Mutations in a nanobody designed against auxin-induced protein 15A-like

The starting design was a 117-residue nanobody that sat against helices and strands of auxin-induced protein 15A-like from Mesangiospermae, using CDR2 with support from CDR1, CDR3 and the framework. All structures, and the interface effects judged from them, were computed rather than measured. Residues are numbered sequentially along each chain, not by an antibody scheme.

Target sequence, possibly one domain of the protein: MLYYDSVAEMPKNQSDEQRRTAPKGHFVVYVGSSRRRFVVPTSYLKNPNFQQLLEESAEEYGFNNPMGIVLPCDESTFERLTAFLDRCSS

Starting nanobody: EVQLVESGGGLVQPGGSLTLSCAASGFTISNNSMAWYRQAPGKKRELVAFITRTGFPIYMDSVKGRFTISRDNAKNSVYLQMNSLRAEDTAVYYCAAQHPSSGSDSWGQGTLVTVSS

This is the structural model for those sequences.
């Protein structure tokens, strides 16, 4: 599939727009020591394991982290969780 | 019997503010994640804001910085403070509670918010 990101509807810094924008029905989280950005569907909010990560995030980083939602797990752990959640969503 | 009852909807001008309330009965919300959804005519119901059991809020980009979700477990209630309202915020707003042990959600009847001049 060819995808061109040459549309001039992004007049600002592309990094800033990528950090701020998620498609409808999604939201952004940051994972691991590198703070890798993931865009995840809101269906994940229904899962107790994902909710537990949010509780741990609040406990470690507080409710007002200026970076946004930072999850206290490494990337490989998070990717295994998302693979599981994607199989359960139907 | 489990119920969620929304209130506080109405007609408001663009740029105005409105506070929605959601009162729960038949269960205590202290062990539940809570959410506000909205549905505009001809559109799918969409998440607006989510709040964990301990009060950690998550907002959709379309409302971030304008809306604030909060919970008051002592009053068994959840709130949505809506500021800087826009015409595209016009919708029926629904309160929802997630019941992890049963796997099903509870929903209110909804409250209509109309943002219009």
């Amino acid at each position: 599939m060819l995808y061109y990101d040459s549309v001039a509807e992004m007049p600002k810094n592309q990094s800033d727009e990528q950090r701020r924008t998620a498609p409808k029905g999604h939201f952004v989280v940051y994972v691991g020591s590198s703070r890798r950005r993931f865009v995840v569907p809101t269906s994940y909010l229904k899962n107790p394991n994902f909710q537990q990560l949010l509780e741990e995030s609040a406990e470690e980083y507080g409710f007002n982290n200026p970076m946004g939602i930072v999850l206290p797990c490494d990337e490989s752990t998070f990717e295994r969780l998302t693979a599981f959640l994607d199989r359960c969503s139907s | 019997e489990v119920q969620l009852v929304e209130s506080g909807g109405g007609l408001v001008q663009p740029g105005g503010s409105l506070t929605l309330s959601c009162a729960a009965s038949g269960f205590t919300i202290s062990n539940n994640s809570m959410a506000w959804y909205r549905q505009a005519p001809g559109k799918k119901r969409e998440l607006v804001a989510f709040i964990t059991r301990t009060g950690f809020p998550i907002y959709m980009d379309s409302v971030k910085g304008r809306f604030t979700i909060s919970r008051d477990n002592a009053k068994n209630s959840v709130y949505l403070q809506m500021n800087s309202l826009r015409a595209e915020d016009t919708a029926v707003y629904y309160c929802a509670a997630q019941h992890p042990s049963s796997g099903s959600d509870s929903w209110g009847q909804g409250t209509l918010v109309t943002v219009s001049s």

Binder F50, F56 and I58 covered a hydrophobic surface formed by target F27, L45, L54, A58, F63 and I69. Beside it, binder T52, T54 and the R53 backbone hydrogen-bonded to target E55, and binder S33 and Q98 to target Q51. Binder D105 formed a salt bridge with target K46. In the framework, L47 and M60 rested on target T42, E46 paired with target K24, and D61 hydrogen-bonded to the backbone of target A22.

Mutant 1 introduced R53->S and F56->D into the nanobody and was predicted to be very harmful. No reliable binding arrangement emerged. Binder F56 had lain against target L54, A58, F63 and I69, where burying a charged aspartate would probably be costly, although its effect could not be separated from that of the serine.

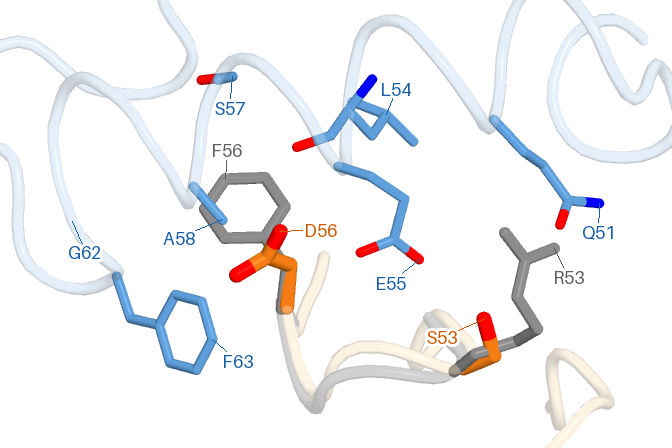
F56->D and R53->S overlaid on the earlier pose near target L54, E55 and F63, with old side chains in gray, new ones in orange and target residues in blue. Only one of the repeated predictions is pictured each time, with dashes for its possible hydrogen bonds; the text counts only contacts that most of the models share.

Mutant 2, with T52->N and F56->Y, came out far behind the starting design in the prediction. Its position on the target was uncertain. Asparagine might have fitted poorly where binder T52 met target L54 and E55, or the tyrosine hydroxyl might have been unwelcome on the hydrophobic surface.

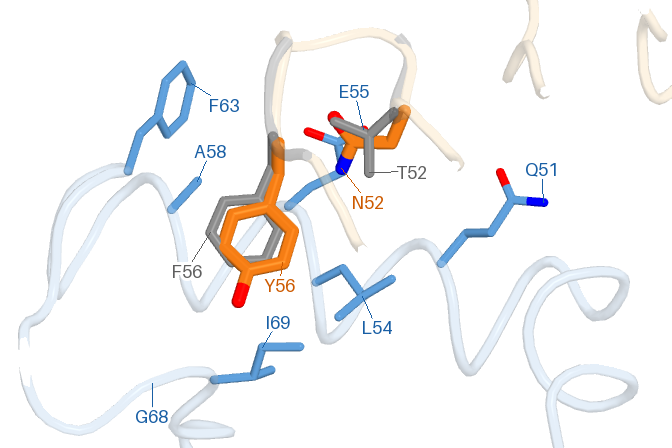
F56->Y and T52->N laid onto the earlier pose beside target L54, E55, F63 and I69.

Mutant 3 carried S33->N and Q98->G and was expected to be a weaker binder than the starting design. Binder N33 still hydrogen-bonded to target Q51, but glycine gave up the bond from position 98 to Q51 and the packing against target K46. Binder F50 also lost contact with Q51, and the R53 backbone released target E55, suggesting a wider loosening.

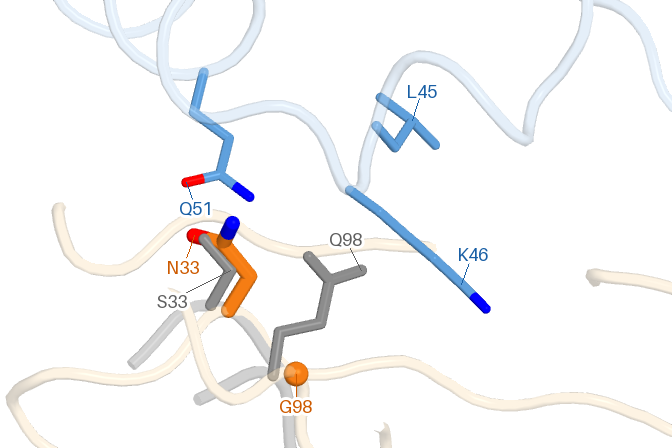
Q98->G and S33->N with target L45, K46 and Q51.

In mutant 4, R53->E and G55->H were predicted to destabilize the complex greatly. The nanobody could not be placed with confidence. Binder residue 53 lay beside target E55, so glutamate may have brought like charges together, while histidine added bulk where binder G55 had only grazed target F63.

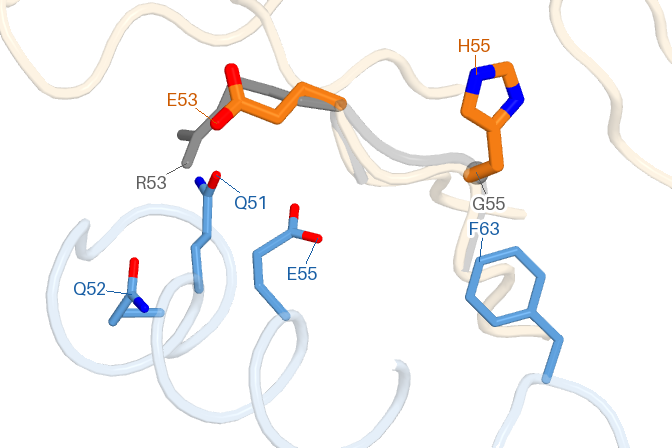
R53->E and G55->H superposed on the earlier pose near target E55 and F63.

With T52->G, T54->V and F56->Y in mutant 5, the modelled interface deteriorated sharply. The new contacts were unresolved, but both threonine hydroxyls near target E55 had been removed, and glycine could have made CDR2 more flexible. No single mutation could be blamed.

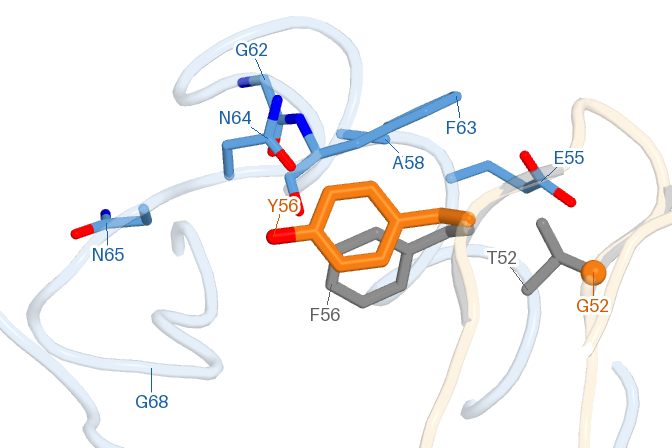
F56->Y and T52->G on the earlier pose, with target E55, A58 and F63.

Mutant 6 combined S33->T with I58->Y and fell far behind the starting design in the prediction. It had no dependable pose. Binder I58 had nestled against target F27, L54 and I69, a site that may have been too tight for a large ring with a polar tip.

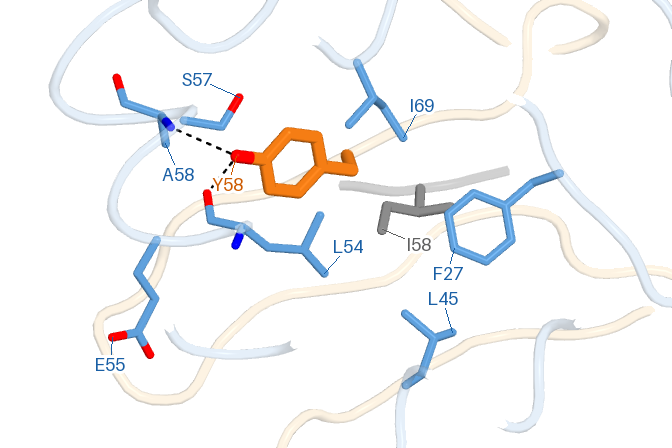
I58->Y among target F27, L45, L54 and I69.

The mutations of mutant 7, S33->I and Q98->W, were predicted to be harmful. Both replaced hydrogen-bond partners of target Q51 with larger, more hydrophobic side chains. The placement was too uncertain to show whether crowding or lost bonds mattered.

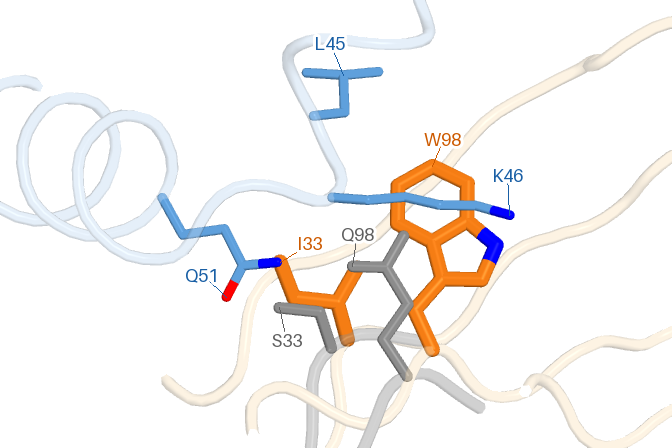
Q98->W and S33->I next to target L45, K46 and Q51.

Mutant 8, bearing T54->W, F56->I and Q98->V, was expected to bind much more weakly than the starting design. It yielded no trustworthy contacts. Tryptophan may have been too bulky beside target E55, and the branched isoleucine may have fitted the surface around target F63 poorly; valine also could not keep the side-chain bond to target Q51.

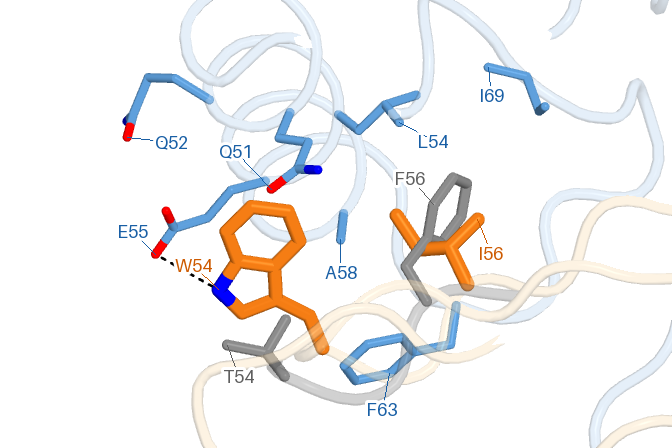
F56->I and T54->W facing target L54, E55, A58 and F63.

Mutant 9 carried S33->F and T54->V and came out ahead in the prediction, becoming the best design so far. Binder F33 traded a hydrogen bond to target Q51 for packing against Q51 and E55. Binder V54 likewise gave up its bond to E55, but stayed against that residue and reached target F63, while binder R53 gained a salt bridge to E55. These gains apparently outweighed the further loss of contacts from binder F50 and Q98 to target Q51, and from binder T52 to target L54. Both mutations were carried forward.

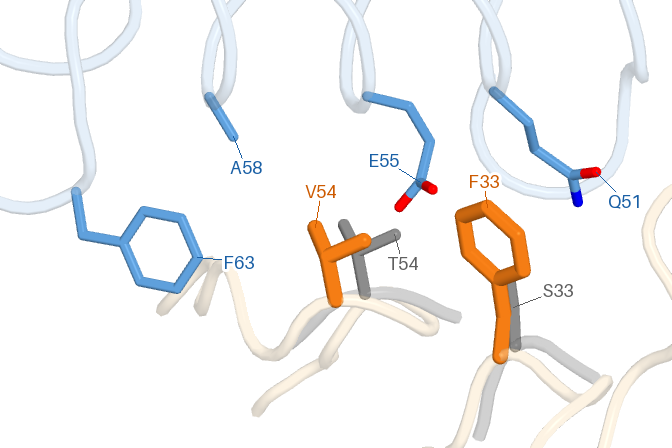
T54->V and S33->F with target Q51, E55, A58 and F63.

Adding F50->Y, T52->P and V54->I to this design gave mutant 10, whose modelled interface deteriorated severely. No reliable pose was found. Proline could have distorted CDR2 beside target E55, and tyrosine added a hydroxyl where binder F50 had met the nonpolar target L45.

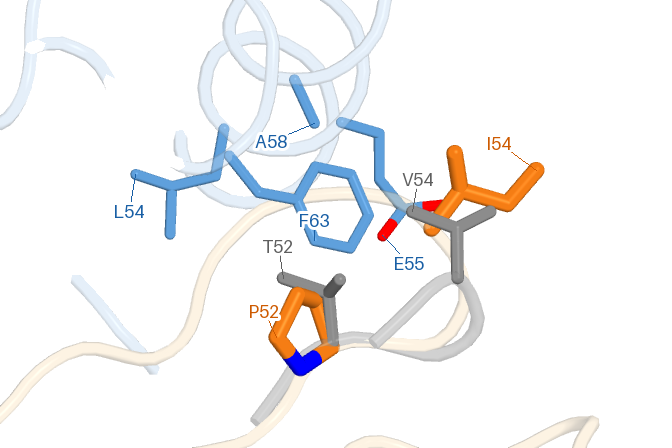
V54->I and T52->P overlaid on the earlier pose near target L54, E55 and F63.

In mutant 11, R53->D and F56->L were predicted to be strongly destabilizing. The new contacts were uncertain, but aspartate could not preserve the salt bridge from binder R53 to target E55 and might have repelled that glutamate. Leucine offered a smaller hydrophobic side chain to the surface around target F63.

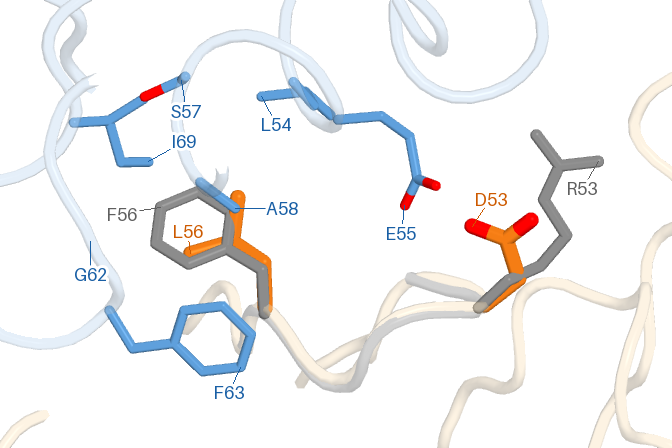
F56->L and R53->D placed on the earlier pose beside target E55, A58, F63 and I69.

Mutant 12 contained I58->L, Q98->S and P100->L and was expected to be a far weaker binder than mutant 9. Binder L58 kept target F27 and I69 but lost L54. Binder S98 merely brushed target Q51, whereas glutamine had packed against target K46 and hydrogen-bonded to the L45 backbone. Closer contact between binder L100 and target P48 apparently did not compensate.

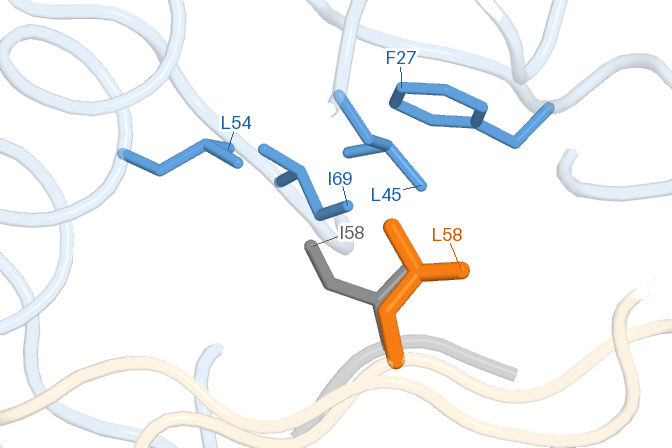
I58->L with target F27, L45, L54 and I69.

Mutant 13 paired F56->L with Q98->I, and the modelled interface improved. Binder L56 retained target A58, F63 and I69 but not L54, while binder I98 packed against target L45 in place of the glutamine's contacts. Binder F33 and F50 now reached L54, and F50 also met target F27, although binder I58 left L54 and T52 stopped packing against target E55. This redistributed hydrophobic packing may explain the gain, and the result suggested that aspartate had been the main liability in mutant 11. Both mutations joined the best design so far.

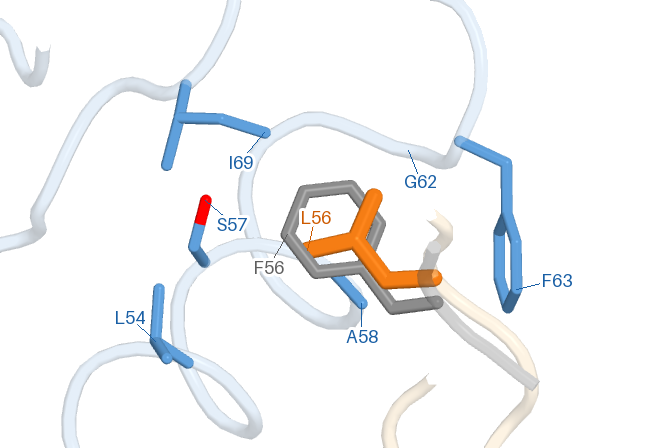
F56->L among target L54, A58, F63 and I69.

Mutant 14, with F33->I, R53->S and P100->R, came out far behind mutant 13 in the prediction. Binder I33 kept target Q51 and E55 but lost L54, and binder S53 hydrogen-bonded to E55 without the arginine's packing. Binder R100 bonded to target Q52 instead of resting on P48 and Q51. The backbones of binder H99 and S101 also lost their bonds to target K46, suggesting that proline had helped shape CDR3.

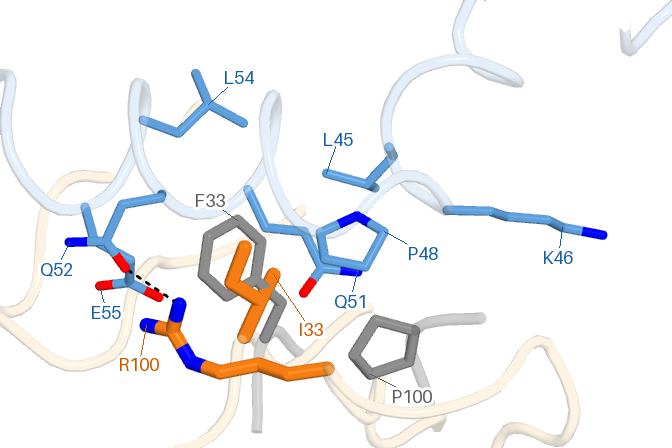
F33->I and P100->R near target P48, Q51, Q52 and E55.

Together, F33->T, F50->I and L56->Y in mutant 15 were predicted to be very harmful. The nanobody had no convincing placement. The mutations removed the rings that had covered target F27, L45 and L54, and again put tyrosine at binder position 56, so poorer hydrophobic packing was a plausible cause.

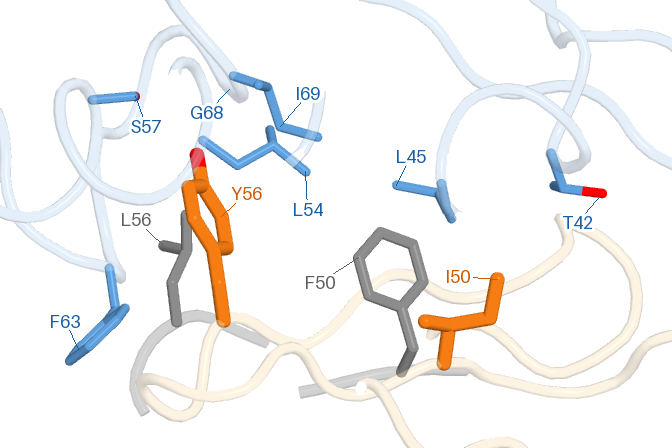
L56->Y and F50->I with target F27, L45, L54 and F63.

Mutant 16 introduced F33->A, S102->T and D105->T, which were predicted to stabilize the complex relative to mutant 13 and were retained. Binder A33 only grazed target Q51, giving up the ring's packing, and T102 came lightly against target P48. Binder T105 replaced the salt bridge to target K46 with a hydrogen bond. Binder T52 and L56 gained contact with target L54, while F50 shifted from target F27 and L54 to Q51, and T52 lost a hydrogen bond to target E55. These mixed changes did not clearly explain the improvement.

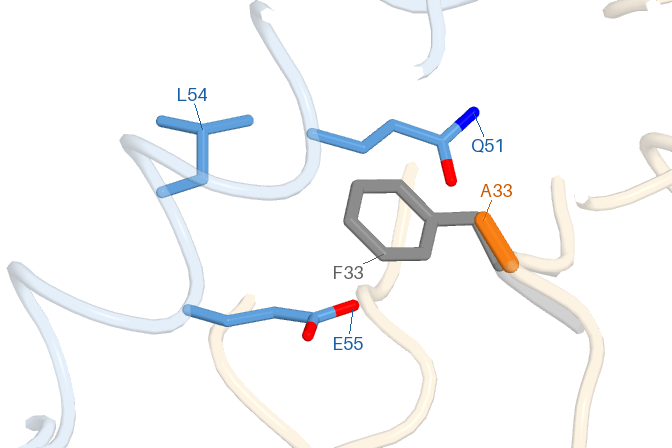
F33->A beside target Q51, L54 and E55.

Mutant 16 was the best design overall and was expected to be a much stronger binder than the starting nanobody, from which it differed by S33->A, T54->V, F56->L, Q98->I, S102->T and D105->T. Its interface was predicted with confidence.

Final nanobody: EVQLVESGGGLVQPGGSLTLSCAASGFTISNNAMAWYRQAPGKKRELVAFITRVGLPIYMDSVKGRFTISRDNAKNSVYLQMNSLRAEDTAVYYCAAIHPSTGSTSWGQGTLVTVSS

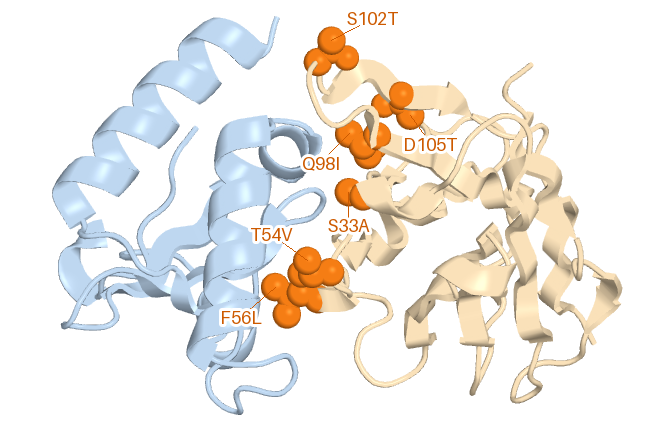
The whole final complex, with the target in pale blue, the binder in pale orange and side chains that differ from the start as orange spheres.

The predictions favored a binder with a hydrophobic CDR2 face: F50 against target L45, leucine or phenylalanine at 56 against target L54, A58 and F63, and I58 against target F27, L54 and I69. Alongside, they favored binder T52 on target L54, with a positive R53 and a compact V54 at target E55. In CDR3, the preferred combination was nonpolar I98 near target L45 and K46, proline at 100, and a polar partner for K46 at 105. Framework L47, M60 and D61 supported the interface at target T42 and A22, while binder position 33 accommodated either phenylalanine or alanine in different settings.

The predictions disfavored designs with acidic residues at binder position 53 or 56, tyrosine at 50, 56 or 58, replacements of T52 or P100, or very small residues at 98. Because every mutant carried several mutations, these preferences were inferred from combinations, and none was established for a single residue alone.